# A nanobody against dethiobiotin synthetase

The target was dethiobiotin synthetase from Cyanobacteriota: MDYKTARSFLIHQGTSSDSNTDAFLMRLKQRKPPIPGQVTTILLALKVVFEGLRTASALDRELVYSLYLLSFEGRQHFEAGIQAGVDWPPLLKEDLKRISRAVKSIFAGVWHSD

The starting nanobody, numbered sequentially like the target, was: EVQLLESGGGEVQPGGSLRLSCAASGFTFSSYIMSWYRQAPGKQREWVSVIDNKGFTLYAESVKGRFTISRDNAKNTLYLQMSSLRAEDTAVYYCVRLVRLDDPYMSDADVYWGQGTLVTVKP

Here is the predicted structure of the unmutated complex.
Amino acid sequence: MDYKTARSFLIHQGTSSDSNTDAFLMRLKQRKPPIPGQVTTILLALKVVFEGLRTASALDRELVYSLYLLSFEGRQHFEAGIQAGVDWPPLLKEDLKRISRAVKSIFAGVWHSD
Amino acid sequence: EVQLLESGGGEVQPGGSLRLSCAASGFTFSSYIMSWYRQAPGKQREWVSVIDNKGFTLYAESVKGRFTISRDNAKNTLYLQMSSLRAEDTAVYYCVRLVRLDDPYMSDADVYWGQGTLVTVKP
Repeated sequence: MDYKTARSFLIHQGTSSDSNTDAFLMRLKQRKPPIPGQVTTILLALKVVFEGLRTASALDRELVYSLYLLSFEGRQHFEAGIQAGVDWPPLLKEDLKRISRAVKSIFAGVWHSD
Repeated sequence: EVQLLESGGGEVQPGGSLRLSCAASGFTFSSYIMSWYRQAPGKQREWVSVIDNKGFTLYAESVKGRFTISRDNAKNTLYLQMSSLRAEDTAVYYCVRLVRLDDPYMSDADVYWGQGTLVTVKP
């Protein structure tokens, strides 16, 4: 996966448009579990973006907005689903933490593996 | 007719090693992100590791430092080298085709699971 493909994938997964109902964020908003392997692919794309930006001093706005949506709004939809009694996959909470740590790593310029 | 055929499972002592293989056919192997998942008895399927077409990898925290994912695109084969095996590693291990690299979208129809291979770490 090259940087351009990873960036495009992350932007698509952060979309909440009704025309993209299989996007990660849209599925959580609609109280649907992620597609099997969707979080894994998001994490891989986040690592590719991190490596492509190791020497950069700036991030593009569209990418930054998608990183915000995937980490912050993804968690908000998960918590809203909990309040509404949604039976989420057991590992989704930890998966969202992994996404947040990867996004933090991109902003910090240092990869945080636990 | 996509096929993913896992092999290399078996019984092993704690601290032992095994190498799993997955023979892929019916699709362009080098165009896909590939992954290993596992399912212990009575538990949910759990992600183990993922690899892209260029060898970029990620690991679940529970296996990091003990397992190594690799691929041979010329042989259409995915591998998982397991070492320092523990009782909690006992599971059916699945080879999984995830997503095509030139497709920014993802759907359930693109994901394909192998039949699995059993790994048993003796107490």

Every structure and binding effect here was computed, not measured.

## CDR2 and CDR3 against the target's helices

Our first variant combined D to F at position 52, F to V at 56 and D to K at 103. Together they were a large predicted loss for binding. In CDR2, D52 had hydrogen-bonded to the backbone of target M1, and F56 had covered target L44, K47, V48 and E51; CDR3's D103 had only grazed target F9. No reliable pose emerged, so the cause stayed open.

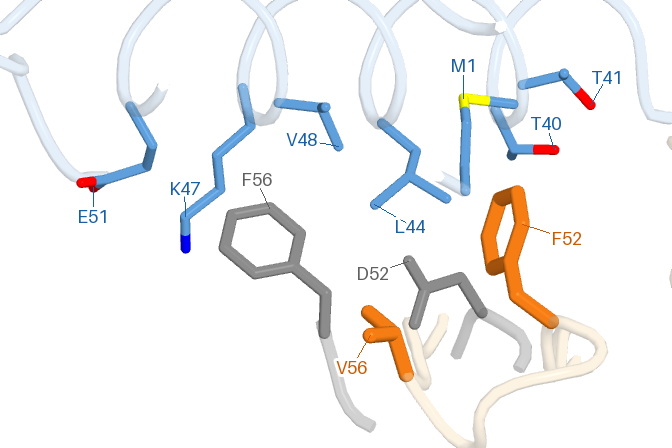
F to V at 56 and D to F at 52 near target M1, L44 and K47, with old side chains gray, new ones orange and target residues blue. Dashes in these pictures mark polar contacts in a single prediction; the text counts only contacts that most of the models share.

Against the starting design, L to K at position 58 with P to D at 104 sharply lowered predicted affinity. L58 had rested on target L43, L44 and K47, and P104 on target S8 and H12. The variant could not be placed with confidence, perhaps because charges suited these packing sites poorly.

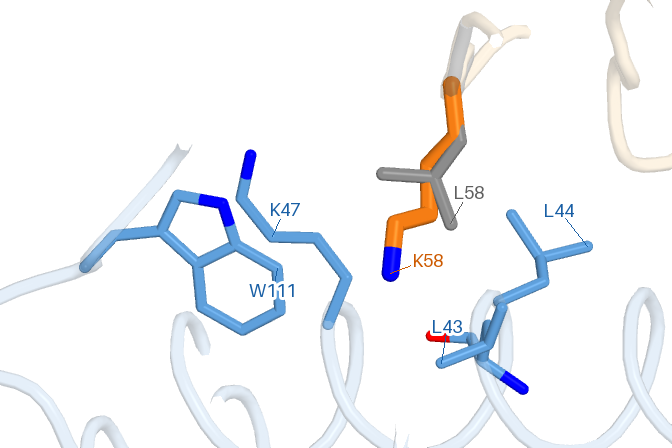
L to K at 58, overlaid on the earlier pose, beside target L43, L44 and K47.

Per the model, V to N at position 99 probably cut affinity severely. This CDR3 valine had leaned on target T41, and asparagine left no dependable pose. A polar amide may have disturbed that packing or the loop's shape.

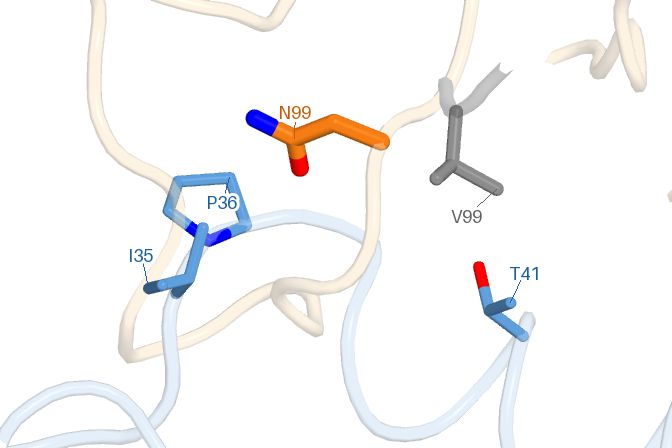
V to N at 99, overlaid on the earlier pose, near target I35, P36 and T41.

F to T at position 56 was a predicted gain for binding. Threonine kept target L44 and K47 while releasing V48 and E51. The backbone of binder T57 gained a hydrogen bond to target K47, and binder I33 reached target M1, though V50 left target T40. The smaller side chain plausibly let CDR2 settle closer. This became the incumbent.

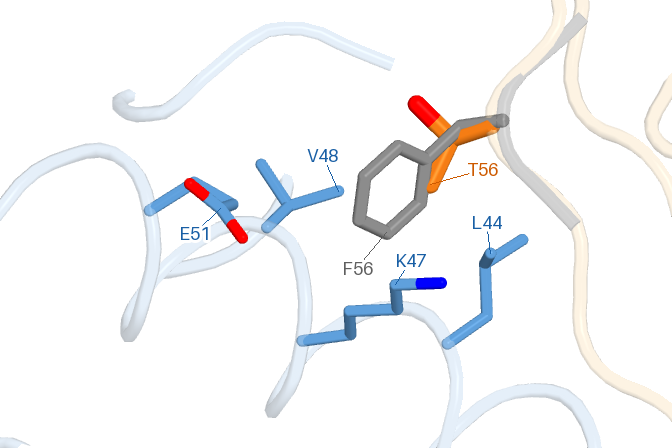
F to T at 56 beside target L44, K47, V48 and E51.

## The target's N-terminus and the surface around G37

Relative to that incumbent, D to E at position 52, K to H at 54 and S to W at 107 greatly lowered modelled affinity. D52 had bonded to target M1, whereas K54 had merely brushed target M1 and D2, and S107 target I35. Without a trustworthy pose, the longer acid and bulky tryptophan were only suspects.

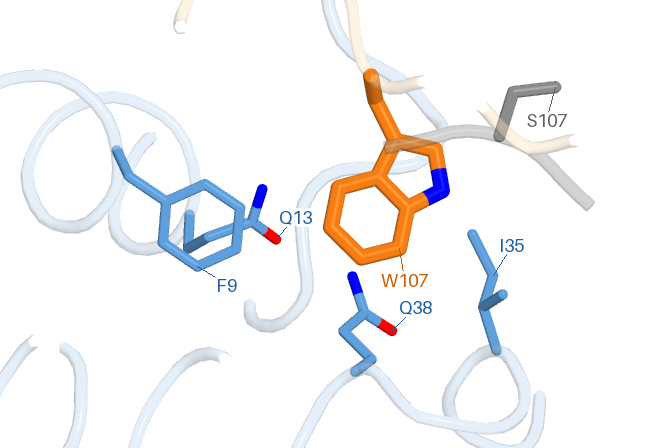
S to W at 107, overlaid on the earlier pose, near target F9, I35 and Q38.

D to T at position 52 with K to S at 54 probably weakened binding greatly, by the model's account. T52 touched target L44 but lacked the hydrogen bond to M1, and binder I33 lost M1 too. Position 54 stayed peripheral, which pointed toward the missing aspartate.

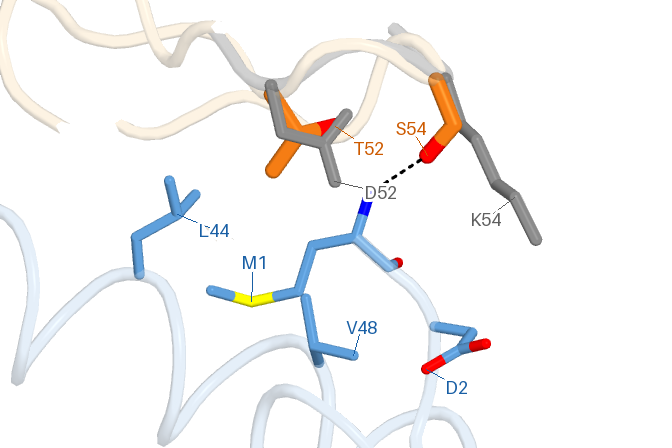
D to T at 52 and K to S at 54 near target M1, D2 and L44.

In CDR3, L to Y at position 98 with D to Y at 108 was a computed loss for binding. Y98 kept target G37 and hydrogen-bonded to T40; Y108 kept target I35 and added Q38. But binder I33, L58 and V99 lost target M1, K47 and T41, respectively. Making room for the rings may have cost more than they contributed.

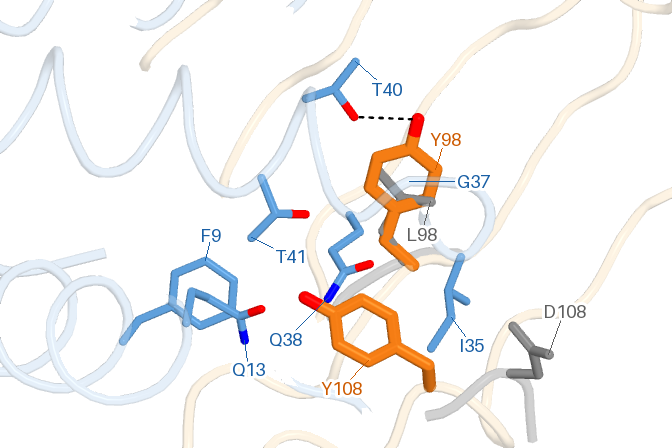
L to Y at 98 and D to Y at 108 near target I35, G37, Q38 and T40.

Compared with the incumbent, V to Y at position 50, L to M at 98 and Y to V at 105 reduced predicted affinity steeply. V50 had met target L44, L98 target G37, and Y105 target H12 and N20, with a hydrogen bond to the histidine. No convincing pose remained; crowding at 50 or losing the phenol at 105 could have been responsible.

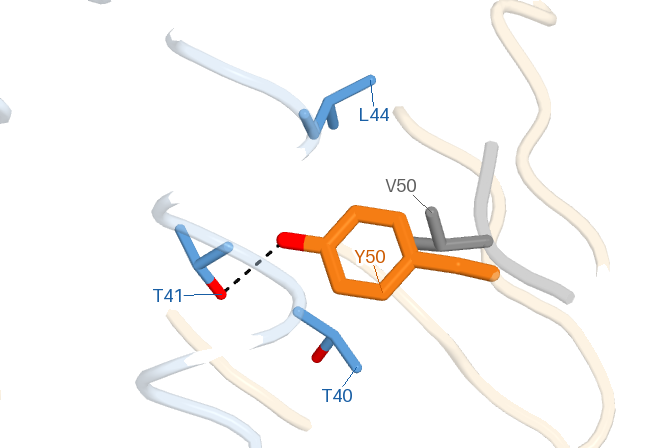
V to Y at 50 near target T40, T41 and L44.

## The helical faces around target L44 and H12

The model suggested that L to K at position 58, P to D at 104 and D to G at 108 probably lowered affinity a great deal. The original residues had packed against the target's L44 helix, its H12 helix and I35, respectively. As before with these charges at 58 and 104, the pose was uncertain.

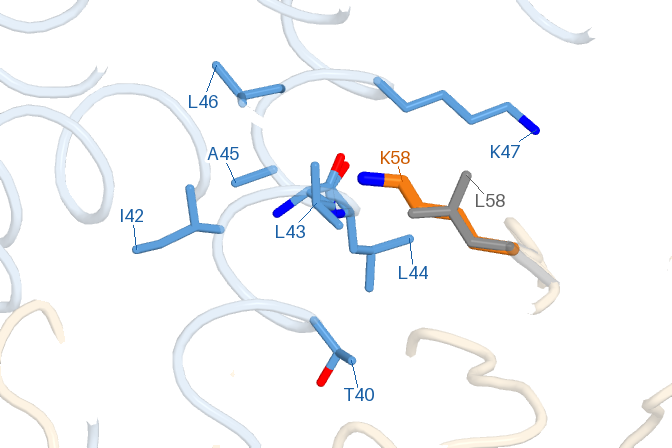
L to K at 58, overlaid on the earlier pose, near target T40, L43, L44 and K47.

L to Q at position 58, P to Y at 104 and Y to Q at 105 were a large modelled loss. Q58 kept leucine's partners and bonded to the backbone of target L43, while Y104 added target T5 and a bond from its own backbone to Q13. However, Q105 held target N20 without H12, and binder I33 and M106 lost target M1 and G37, respectively. The new hydrogen bonds apparently did not compensate.

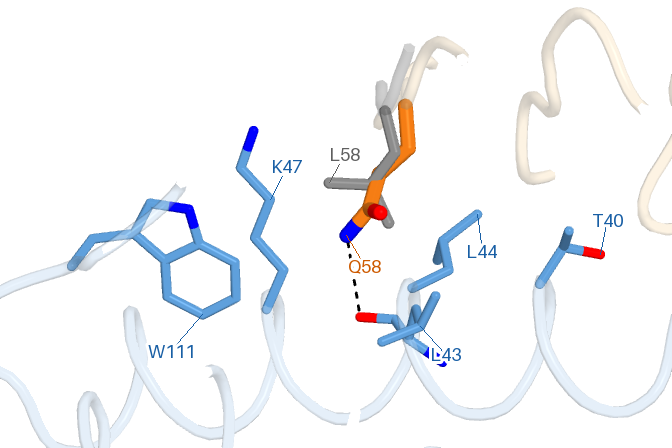
L to Q at 58 beside target L43, L44 and K47.

With the incumbent as baseline, K to Y at position 54, T to P at 56 and M to S at 106 sharply lowered expected affinity. K54 had been marginal, but T56 had sat on target L44 and K47, and M106 on target F9, G37 and Q38. The variant had no reliable placement. Proline might have distorted CDR2, and serine offered little nonpolar surface.

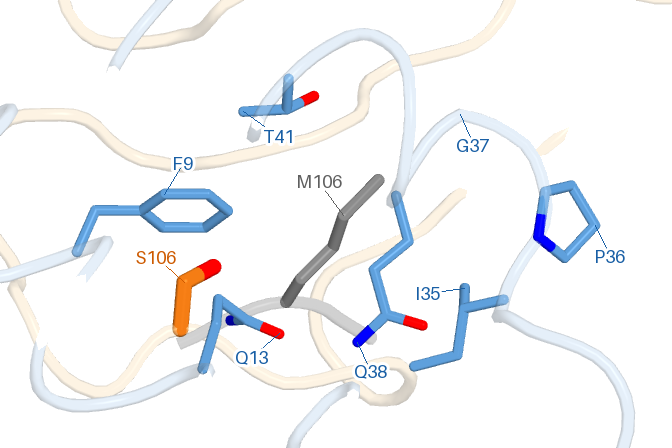
M to S at 106 near target F9, G37 and Q38.

Per the model, L to V at position 101 with P to F at 104 probably boosted affinity. V101 still touched target M1, while F104 kept target S8 and traded H12 for T5. These modest shifts did not reveal which mutation helped. Both entered the new incumbent.

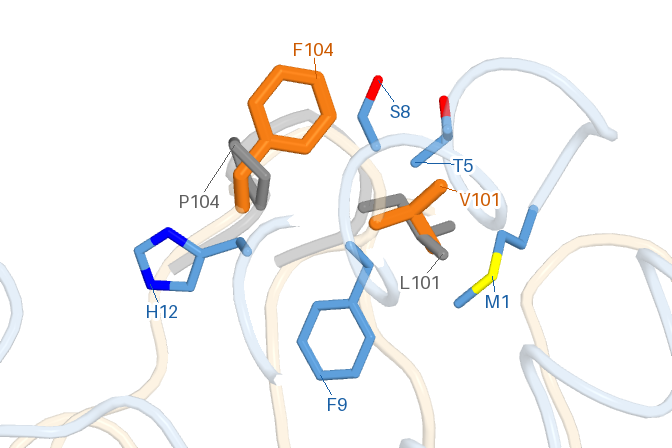
P to F at 104 and L to V at 101 near target M1, T5, S8 and H12.

F to N at position 104 was roughly binding-neutral in the prediction. Asparagine only skimmed target D2 and T5. Binder Y37 and L98 lost target G37, and M106 lost target Q38. In exchange, binder V50 and L58 gained target T40 and W111, respectively, and E61 hydrogen-bonded to target S113. The ring thus seemed dispensable, though the incumbent kept it.

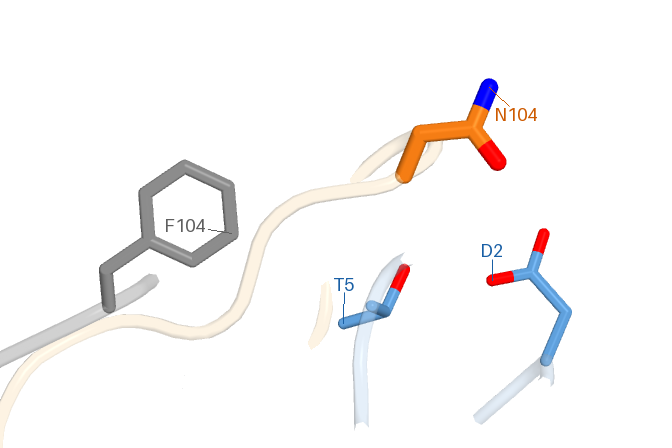
F to N at 104 near target D2 and T5, with the old binder overlaid on the new pose.

Against the incumbent, D to M at position 52, L to N at 58 and F to S at 104 greatly lowered computed affinity. D52 had bonded to target M1, L58 had covered target L43, L44 and K47, and F104 target T5 and S8. No credible pose survived. Since 104 had just tolerated a polar residue, the CDR2 mutations seemed the likelier causes.

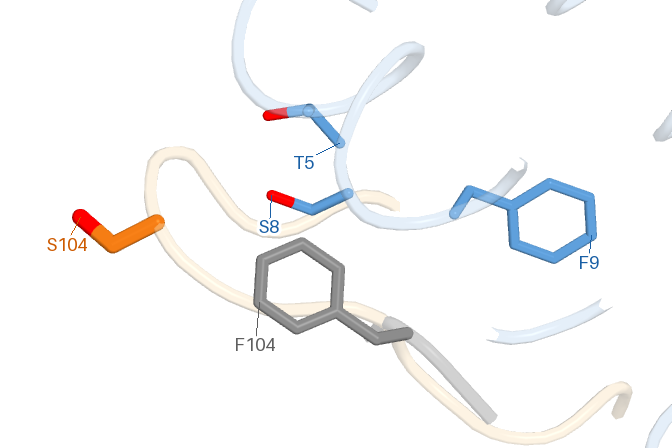
F to S at 104, overlaid on the earlier pose, near target T5, S8 and F9.

## Target M1 and the patch between F9 and I35

D to A at position 52 probably lowered affinity, according to the model. Alanine kept target L44 but lost both packing and hydrogen bonding with M1. Binder V50 and L98 picked up target T40, while D108 left target I35. This single mutation supported the idea that aspartate's polar grip mattered.

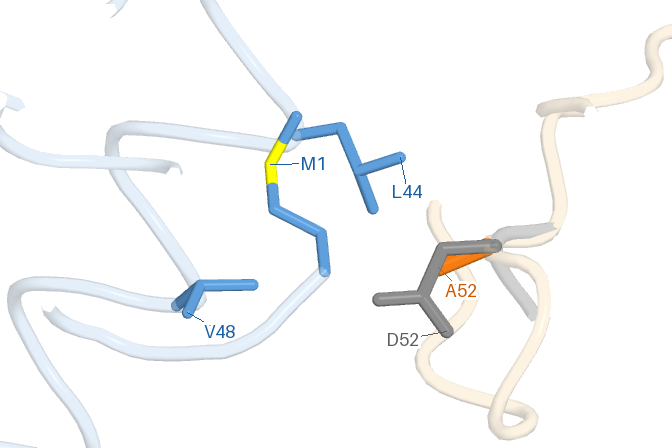
D to A at 52 near target M1, L44 and V48.

M to F at position 106 was predicted to be about binding-neutral. The ring retained target F9, I35 and Q38 and added P36, G37 and T41. Wider contact brought no clear benefit, perhaps because methionine already filled the patch adequately. The incumbent stood.

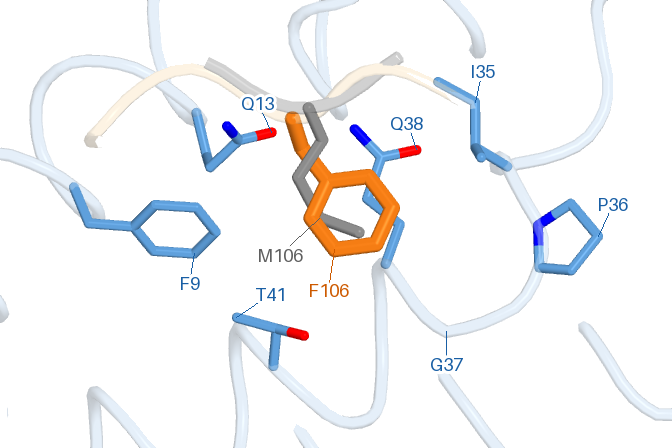
M to F at 106 among target F9, I35, P36, G37, Q38 and T41.

Relative to the incumbent, N to D at position 53, L to I at 98 and F to P at 104 raised predicted affinity. D53 preserved the bond to target M1's backbone, and I98 stayed on target G37. The restored proline exchanged target T5 for H12, and its backbone bonded to Q13. Binder Y105 gained a hydrogen bond to target H12, V50 met target T40 and framework W113 met target P36, although D52 slipped off target L44 and L58 off target K47. Proline may have organized CDR3, but its share was not isolated. All three mutations were carried forward.

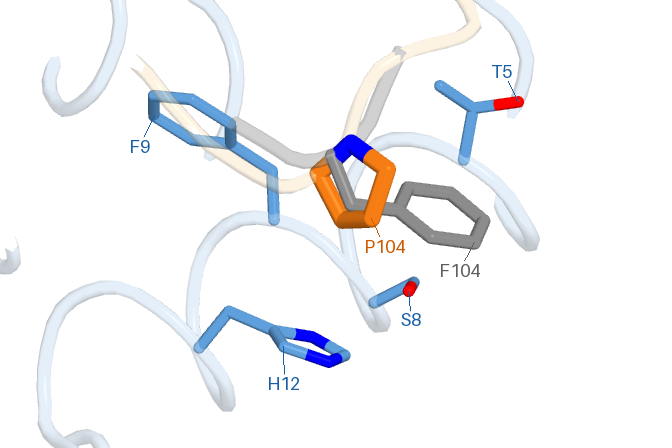
F to P at 104 near target T5, S8, F9 and H12.

In the model, P to N at position 104 with M to S at 106 probably weakened binding severely. N104 made no lasting contact, and S106 merely grazed target D22 and I35, giving up methionine's patch. Binder Y105 lost target H12 and N20, and V101 lost target M1. Asparagine had been tolerated earlier, albeit in another background, so suspicion fell mainly on the serine.

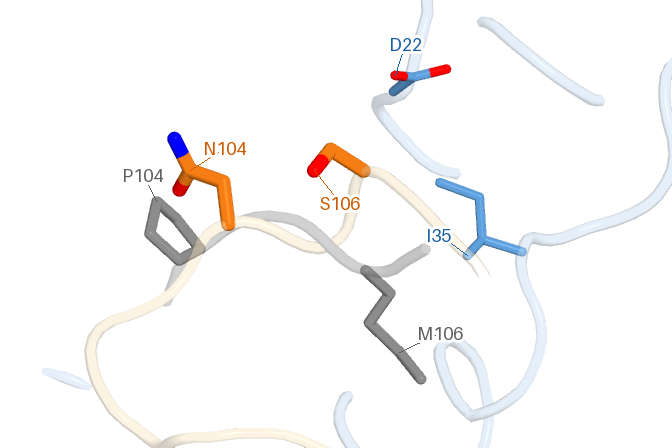
M to S at 106 and P to N at 104 near target D22 and I35, with the old binder overlaid on the new pose.

K to R at position 54 was essentially neutral for predicted binding. Lysine had by now settled against target M1; arginine kept that contact and added D2. Swapping one long cation for another seemed to matter little, and the incumbent retained lysine.

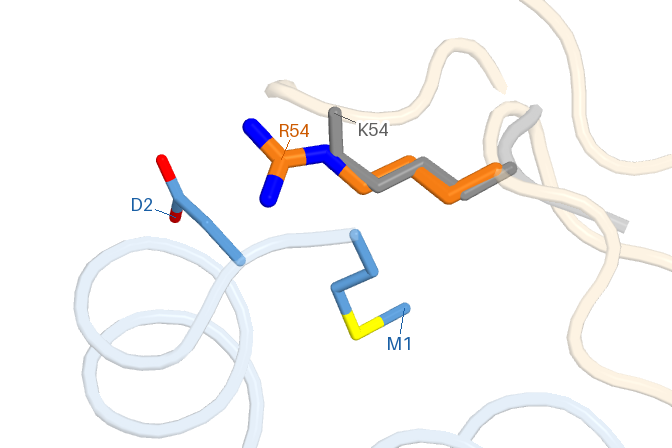
K to R at 54 beside target M1 and D2.

## The whole interface

The best design carried N to D at position 53, F to T at 56, L to I at 98 and L to V at 101. It had a confidently modelled interface and was predicted to bind far better than the start.

Its sequence was: EVQLLESGGGEVQPGGSLRLSCAASGFTFSSYIMSWYRQAPGKQREWVSVIDDKGTTLYAESVKGRFTISRDNAKNTLYLQMSSLRAEDTAVYYCVRIVRVDDPYMSDADVYWGQGTLVTVKP

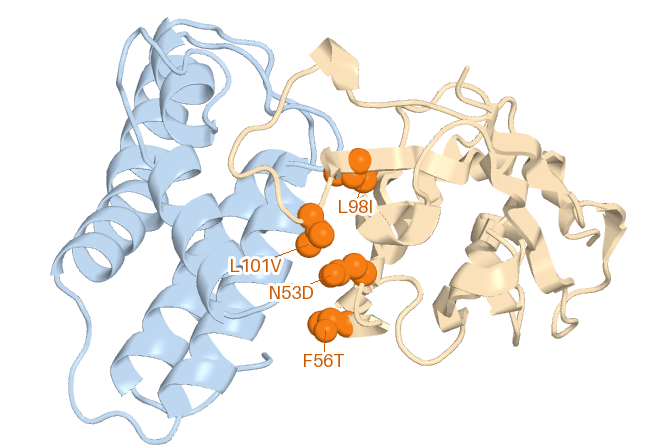
The final complex, with the target pale blue, the binder pale orange and side chains that differ from the start as orange spheres.

So what did this target want? In CDR2, the predictions favored aspartate at 52 and a hydrogen-bonding partner at 53 for the backbone of target M1. Against the target's L44 helix, they preferred threonine to phenylalanine at 56, with leucine retained at 58. In CDR3, they favored aliphatic residues at 98, 99 and 101, tyrosine at 105 against target H12, and a large nonpolar residue, methionine or phenylalanine, at 106. Position 104 was more permissive, though the best design used proline. Framework Y37, Q44, W47 and W113 also made contact but were never varied.

The predictions argued most directly against alanine at 52 and asparagine at 99. From combined mutations only, they also discouraged other replacements at 52, polar or charged residues at 58, tyrosine at 50, 98 or 108, losing the ring at 105, and serine at 106.